Q: A loop tyrosine, flanked by hydrophobic residues and an arginine, marks this site on acyl-coenzyme A thioesterase 13.

The target sequence is: MERANEVLHLRSNESEMVSEIVVNPHEPQVGPSFYEDFALRGIRVHRVQPGFIFCTFKVPPRLIDRTGNLAGGAIANLIDIVGNSLIYRLGQPMNVSVDMSISYLSNAKLDDELEITSKLLGKIGSVSGTSVIIKKKASGEIIAEGRHSLFSRLKSKI

The starting minibinder, 94 residues long, is: SELTYEIEARLDVDGETKTVTGPGEFDDDPDAEPQRITMRVPRASLPAPDASAVRGRMILIVYDEDVASASLWQDFDGTATVDGDTVTIEITLS

Co-folded model of the target and the binder:
Amino acid sequence: MERANEVLHLRSNESEMVSEIVVNPHEPQVGPSFYEDFALRGIRVHRVQPGFIFCTFKVPPRLIDRTGNLAGGAIANLIDIVGNSLIYRLGQPMNVSVDMSISYLSNAKLDDELEITSKLLGKIGSVSGTSVIIKKKASGEIIAEGRHSLFSRLKSKI
Amino acid sequence: SELTYEIEARLDVDGETKTVTGPGEFDDDPDAEPQRITMRVPRASLPAPDASAVRGRMILIVYDEDVASASLWQDFDGTATVDGDTVTIEITLS
Repeated sequence: MERANEVLHLRSNESEMVSEIVVNPHEPQVGPSFYEDFALRGIRVHRVQPGFIFCTFKVPPRLIDRTGNLAGGAIANLIDIVGNSLIYRLGQPMNVSVDMSISYLSNAKLDDELEITSKLLGKIGSVSGTSVIIKKKASGEIIAEGRHSLFSRLKSKI
Repeated sequence: SELTYEIEARLDVDGETKTVTGPGEFDDDPDAEPQRITMRVPRASLPAPDASAVRGRMILIVYDEDVASASLWQDFDGTATVDGDTVTIEITLS
């Protein structure tokens, strides 16, 4: 099937730039990795409370897909990472994602300001359930909403 | 209520990186802009005790008895002020 090859084949100067990026191995448990920075750079956290995070994010060029929209994978990264931050402890491993359900409801464009609200819904044993909603700041239009189940060790260490 | 605030920061001073953790203070007024963030650390924990300008990345952790949540890692620029055996770092998010 020729169409699959065309979709996955990179043919640009950006492709060559990506090939030339050198990323050193990340030291485990020490700050964000290159991948997390690529996903999140530009995020601004406005509120942090136990079980609640509110932040804004201006859509950057690096996260725009070939259709000119904020990539679905970038949205998934935002939901995953911001949801994971709801359950945290210094010096402990990050939570493991168990399940993630995302509804993609509308598109976002370059330079759109997004509002991201993340809430802890509840915990059963080592499993926490979270909700993340992403919307455009200017209009209030919902871009996506996600539910996220996380496995953690926090119950035994608090 | 009874919330505890802590900051973990990775400071870059003269090409060396030092991780410090200390109590944080910030204005939790929802209408405040810009947010005022400070942390206090032992003077001995800094790579260069005389440094007045610091930069790096930080994460704010907020917790009660049951739940701890963290901000995301964010770049910052800051100024360090020596106060006895303590250094106060005033943080501006980048």

How do they meet?

A: That tyrosine, target Y88, lies against binder I59, I61 and A70, and its backbone hydrogen-bonds to the backbone of binder A68. All structures and outcomes here are computed predictions, and none is an experimental measurement. Mutations are always in the binder, and each variant is compared with the reference, the best design so far.

Q: What happens with I61S, L72V and L93Y? I61 touches target Y88 and L90, L72 touches target L40, I43 and V45, and L93 has no lasting target contact.

A: They are predicted to destabilize the complex greatly, leaving no reliable binding arrangement. Shrinking two hydrophobic side chains plausibly weakens both patches, though L93Y could also contribute.

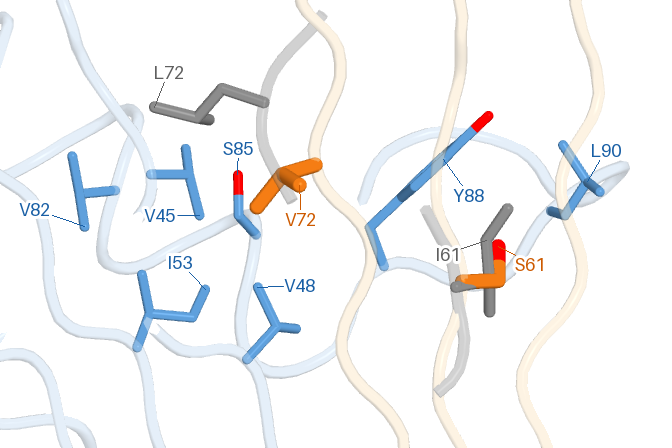
L72V and I61S are shown near target V45, Y88 and L90, with old side chains gray, new ones orange and target residues blue. Each close-up shows one of several predicted models, with close polar atoms joined by dashes; only those that persist from model to model count as bonds in the text.

Q: What about A48V, in a loop with no consistent target contact?

A: It is predicted to stabilize the complex, and this variant becomes the reference. The valine does not engage the target either, so the contacts do not explain the gain.

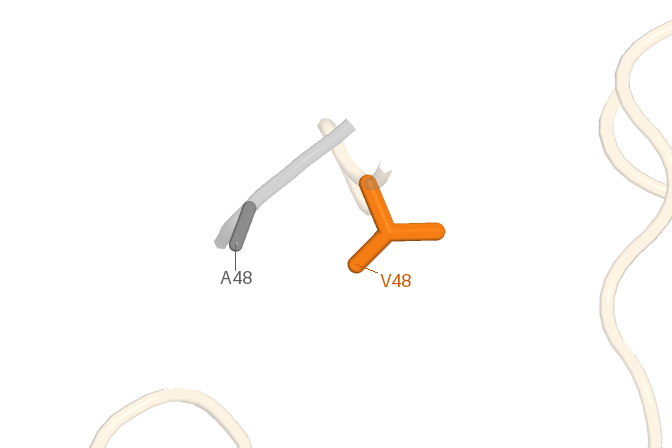
A48V is shown, with no target residue near enough to draw.

Q: Next come F26Y, I61F and S71A. F26 has no regular target partner, I61 meets target Y88 and L90, and S71 meets target V45. How do they fare?

A: Together they are predicted to stabilize the complex, and all three carry forward. Y26 reaches target V48, F61 adds target R89 to its partners, and A71 stays on V45. Binder Y63 gains a hydrogen bond to the target L90 backbone, while binder S69 loses one to target Q49. The broad aromatic ring may cover the target loop better, but no mutation can be credited alone.

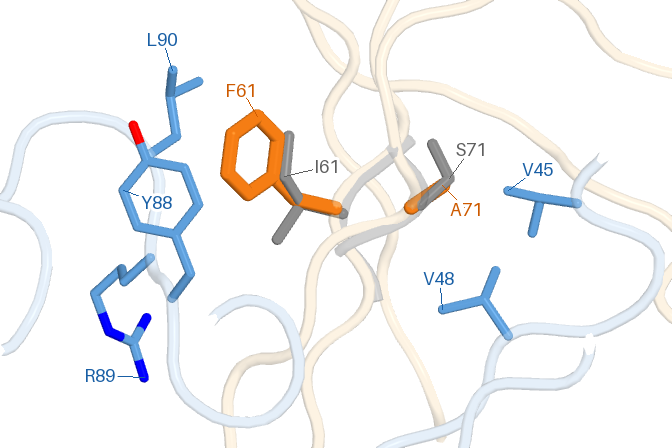
I61F and S71A are shown with target V45, V48, Y88, R89 and L90.

Q: And Q35V, V67N and W73I? Q35 hydrogen-bonds to the target H46 backbone, V67 touches target P50 and L120, and W73 rests on target G31 and P32.

A: This set is predicted to destabilize the complex. V35 and I73 lose their contacts, while N67 keeps both partners. Hydrogen bonds form elsewhere, but the one between binder A68 and target Y88 disappears. The losses probably outweigh the gains.

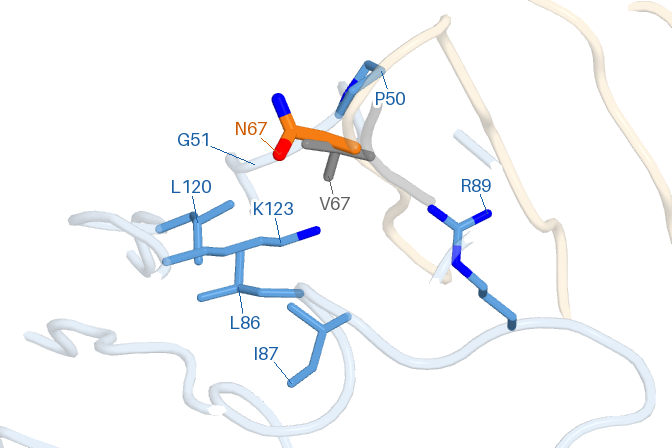
V67N is shown among target P50, L120 and K123.

Q: R57 forms a salt bridge with target D37 and lies against target R41. A70 touches target Y88 and shares a backbone hydrogen bond with target S85. What do R57N and A70V do?

A: The prediction is strong destabilization, with no dependable placement of the binder. Asparagine cannot replace the charge pair, and branched valine may crowd the closely paired backbones. Either could be responsible.

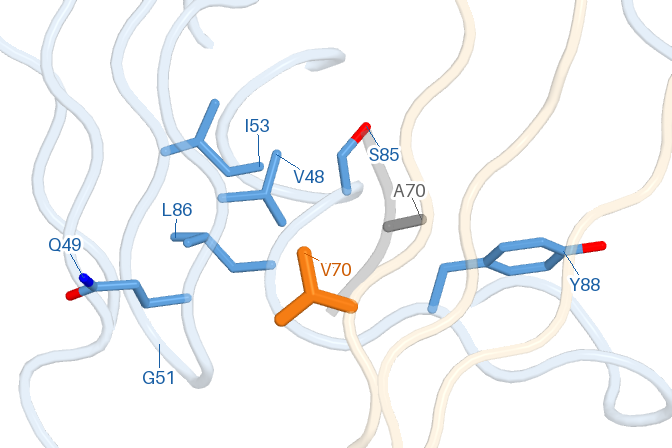
A70V is shown near target S85, L86 and Y88.

Q: How about R10L with V62I? R10 only grazes target V30 and G31, while V62 sits against target V48, Q49 and P50.

A: The pair is predicted to destabilize the complex markedly. L10 still makes only glancing contact, and I62 loses Q49. Hydrogen bonds to target H46 and Y88 also go, as does contact with target L120. Perhaps the larger isoleucine nudges the binder out of place, although its effect is not isolated.

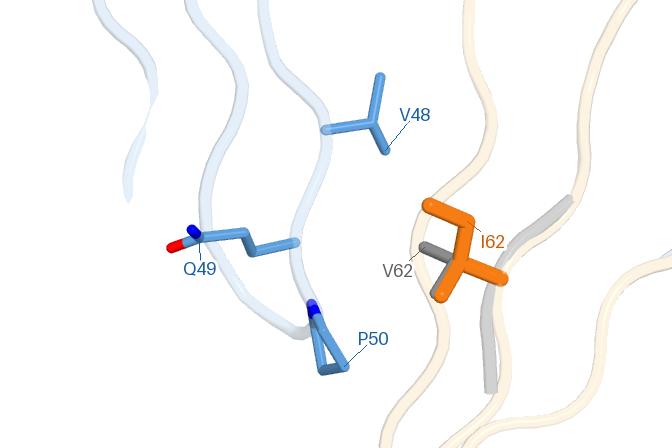
V62I is shown beside target V48, Q49 and P50.

Q: L3 lies in a loop against target P50. What does L3T do alone?

A: It is predicted to destabilize the complex. Threonine no longer holds contact with the target, suggesting that the proline ring is better served by leucine's longer, nonpolar side chain.

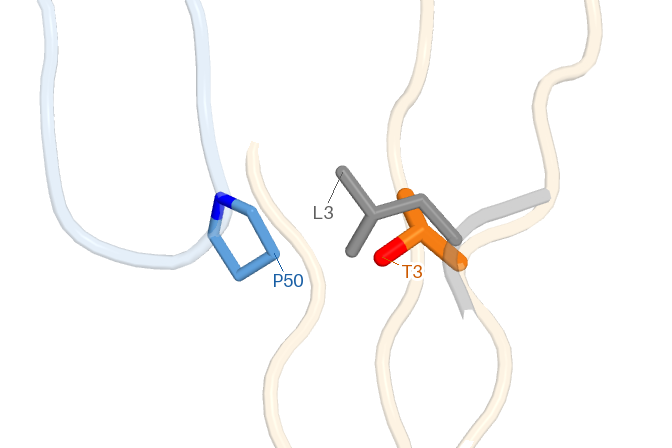
L3T is shown with target P50.

Q: What of E6L, L72R and D75E? E6 touches target L90, L72 covers target L40, I43 and V45, and D75 forms a salt bridge with target R41.

A: A large destabilization is predicted, and the binder's position becomes uncertain. Arginine on a hydrophobic patch is a likely cause, since burying a charge is costly, but the other mutations may share the blame.

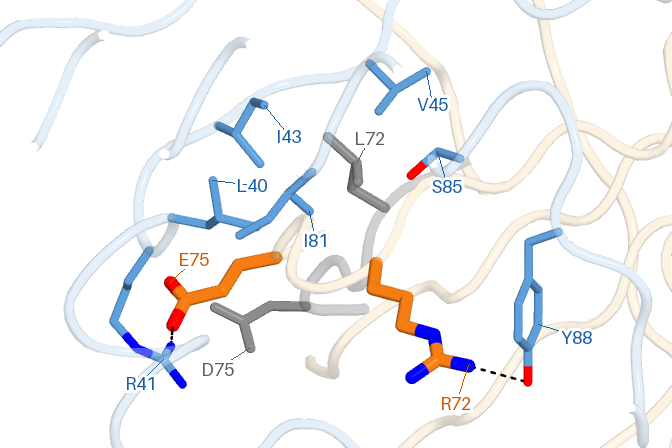
L72R and D75E are shown with target L40, R41, I43 and V45.

Q: Another variant combines E8F, R57E and F61I. E8 touches target L90, R57 pairs with target D37, and F61 spans target Y88 to L90. What follows?

A: These are predicted to destabilize the complex severely, and no trustworthy arrangement emerges. Glutamate would put a negative charge near D37, probably turning attraction into repulsion. F61I also removes the aromatic ring, and the part played by E8F is unknown.

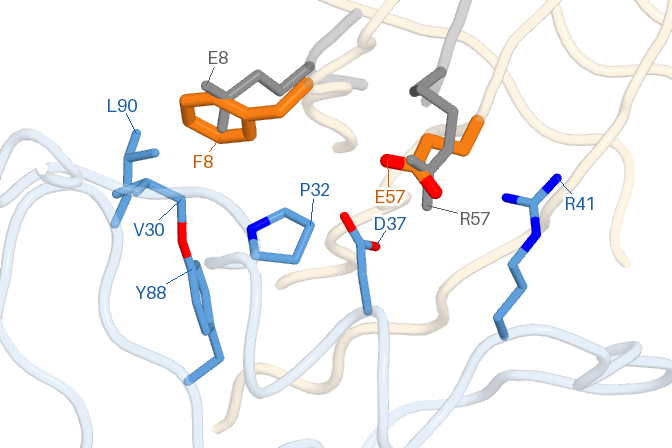
R57E and E8F are shown with target D37, R41, Y88 and L90.

Q: Binder P30 touches target R47 from a loop. How does P30Q compare?

A: The mutation is predicted to destabilize the complex. Glutamine still touches R47, but contacts shift elsewhere: binder I59 gains target Y88, for example, while binder T21 and Q35 lose target L90 and H46. Proline's rigidity may help hold this loop in shape.

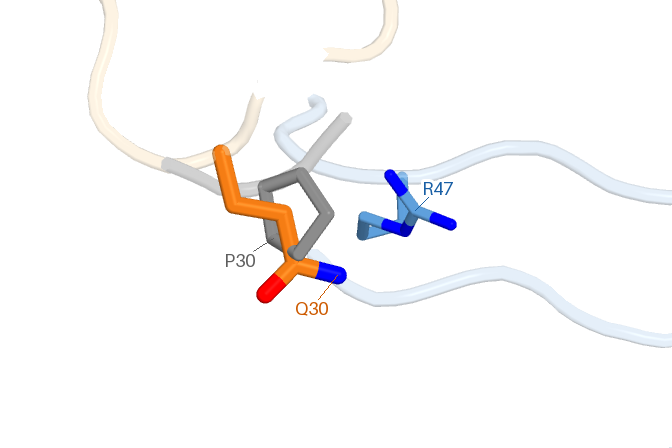
P30Q is shown next to target R47.

Q: And E8A, at the strand position that leans on target L90?

A: It is predicted to destabilize the complex substantially. Alanine hardly reaches L90, and two hydrogen bonds gained elsewhere apparently do not compensate. Glutamate's methylene groups may supply useful packing against the leucine despite its charged tip.

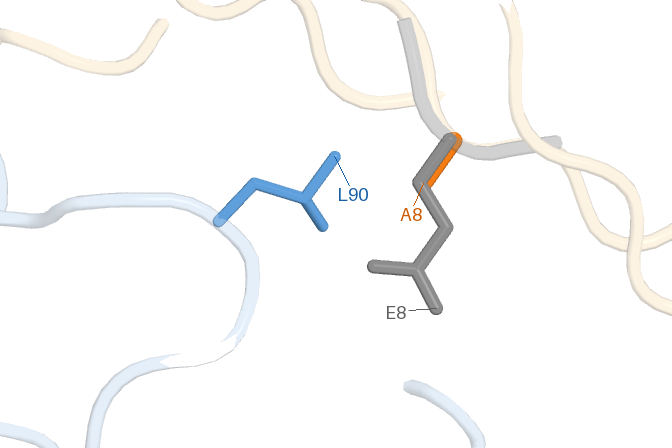
E8A is shown with target L90.

Q: D64 touches target P50, and A71 touches target V45. What comes of D64V with A71W?

A: Severe destabilization is predicted, without a credible docked structure. Serine and alanine both fit at position 71, so tryptophan may simply be too bulky. An effect of D64V on its loop cannot be excluded.

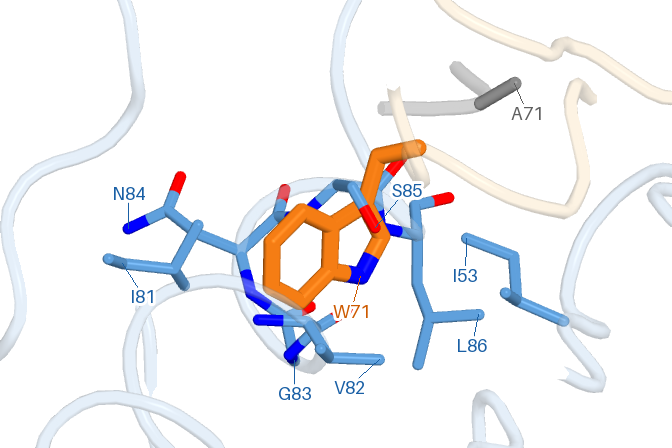
A71W is shown near target I53, V82 and S85, with the variant laid onto the earlier design's pose.

Q: A68 touches target R89 and makes the backbone hydrogen bond with target Y88. What about A68Y?

A: That is predicted to destabilize the complex. Tyrosine reaches target I87, Y88, R89 and L154, but the backbone bond is lost, along with contacts to target L120 and L40. The ring may gain its extra partners by pushing the backbones apart.

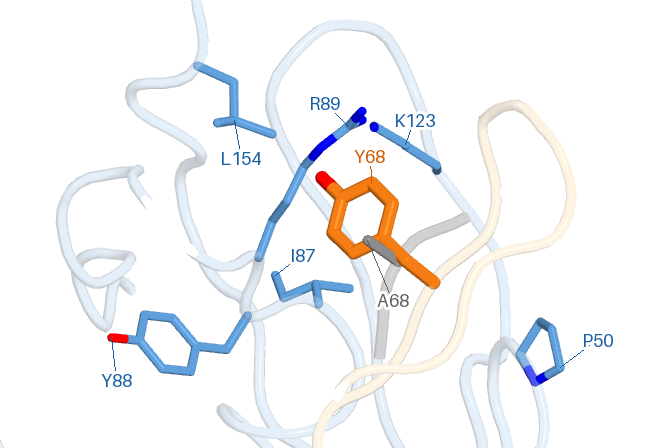
A68Y is shown among target I87, Y88, R89 and L154.

Q: How do L3F and E6I fare, given that L3 meets target P50 and E6 meets target L90?

A: They are predicted to destabilize the complex greatly. F3 keeps P50 and adds target Q49, but I6 loses L90, as do binder E8 and T21. The hydrogen bond to target H46 also goes. Uncovering L90 is a plausible cause, whichever mutation drives it.

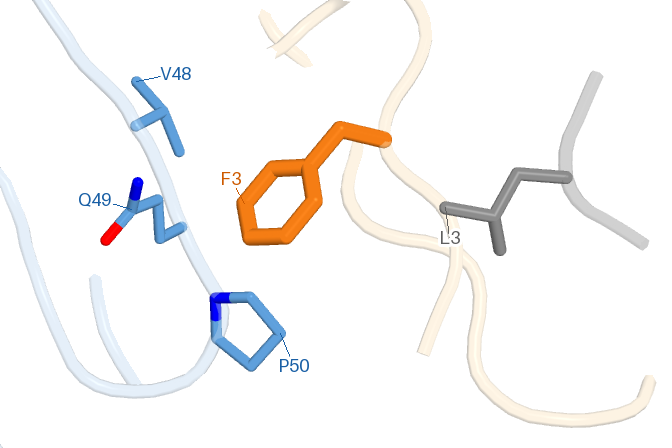
L3F is shown with target V48, Q49 and P50, the old binder laid onto the new pose.

Q: What happens with R57A, F61I and Q74R? R57 pairs with target D37, F61 covers target Y88 to L90, and Q74 touches target V45 and hydrogen-bonds to its backbone.

A: The combination is predicted to destabilize the complex sharply, and its geometry is left unresolved. Alanine cannot form the salt bridge, isoleucine offers less surface, and the new arginine may be repelled by target R41 and R44.

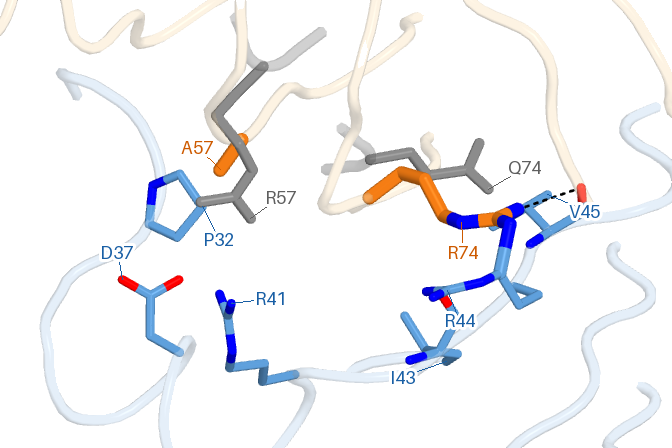
Q74R and R57A are shown with target D37, R41, R44 and V45.

Q: And L3M, V62L and A70E? L3 touches target P50, V62 lies along target V48 to P50, and A70 sits against target S85 and Y88.

A: Strong destabilization is predicted, with no well-defined binding mode. Glutamate at position 70 would bring bulk and charge where the backbones meet. That fits the variant containing A70V, though neither tests the position alone.

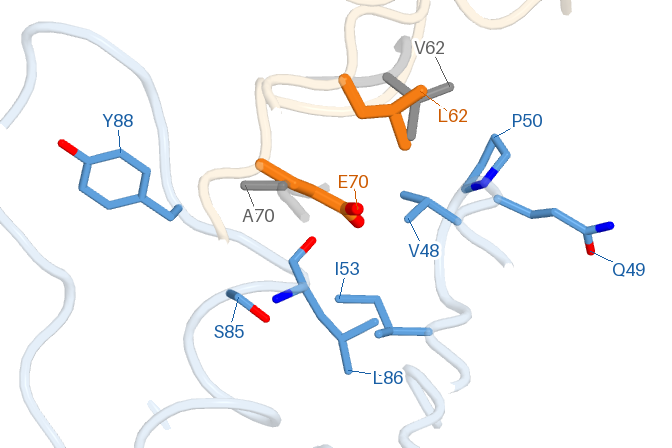
A70E and V62L are shown with target V48, P50, S85 and Y88.

Q: Y63 rests against target R89 and hydrogen-bonds to the target L90 backbone. What does Y63R do?

A: By itself it is predicted to destabilize the complex greatly. Arginine loses both interactions and merely brushes target P50, and the hydrogen bonds to target H46 and Y88 vanish too. An aromatic ring probably suits R89 much better than another positive charge.

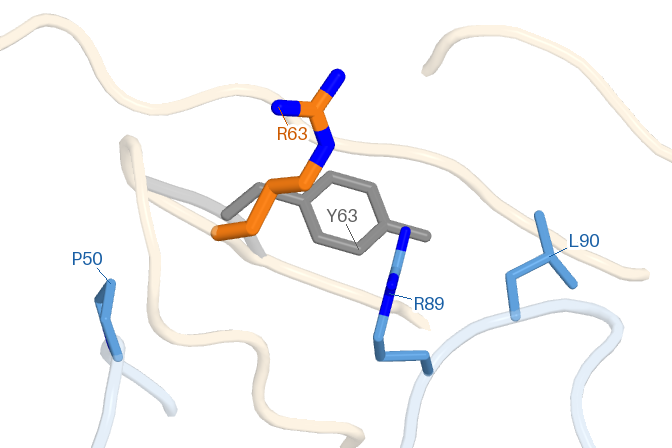
Y63R is shown with target P50, R89 and L90.

Q: What about S1G and I37S, where neither original residue keeps contact with the target?

A: The pair is predicted to stabilize the complex, giving a new reference. Neither new residue engages the target, so the contacts offer no explanation.

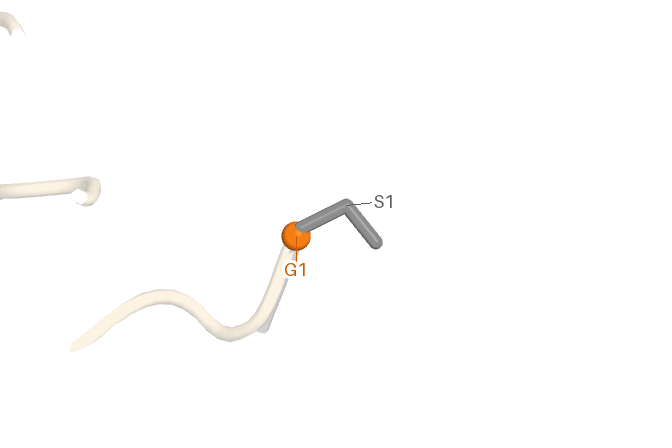
S1G is shown, with no target residue within drawing range.

Q: Which design is best overall?

A: The one carrying S1G, F26Y, I37S, A48V, I61F and S71A, which together are predicted to stabilize the complex greatly relative to the start.

Its sequence is: GELTYEIEARLDVDGETKTVTGPGEYDDDPDAEPQRSTMRVPRASLPVPDASAVRGRMILFVYDEDVASAALWQDFDGTATVDGDTVTIEITLS

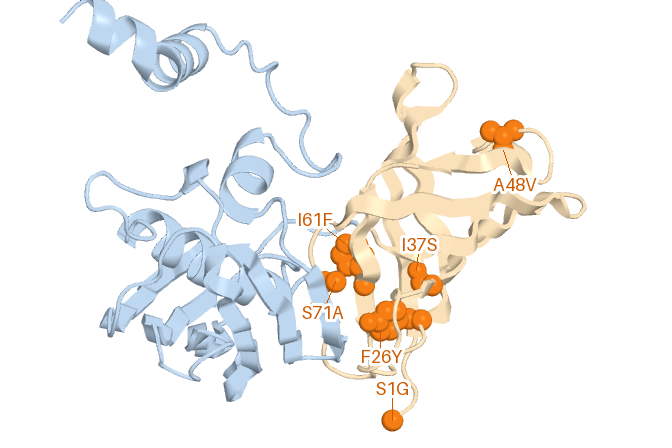
The whole final complex is shown, with the target pale blue, the binder pale orange and side chains that differ from the start as orange spheres.

Q: What does this target want from a binder?

A: The predictions favor close cover of the target loop from Y88 to L90, using aromatic binder residues F61 and Y63, with E6, E8 and T21 around the leucine. Single mutations give the clearest support for Y63 and E8. Small side chains are favored at binder positions 68 to 71, where hydrogen bonds reach the target backbone.

Nonpolar binder L3, V62 and V67 suit target P50, while binder L72 suits target I43 and V45, and binder W73 covers target G31 and P32. Proline is preferred to glutamine at binder position 30. The favored designs also pair binder R57 with target D37 and binder D75 with target R41, although neither salt bridge is tested alone.

The predictions argue against bulk where the backbones meet, charge on the hydrophobic patches, like charges facing target D37 or R89, and shorter side chains against target P50 and L90.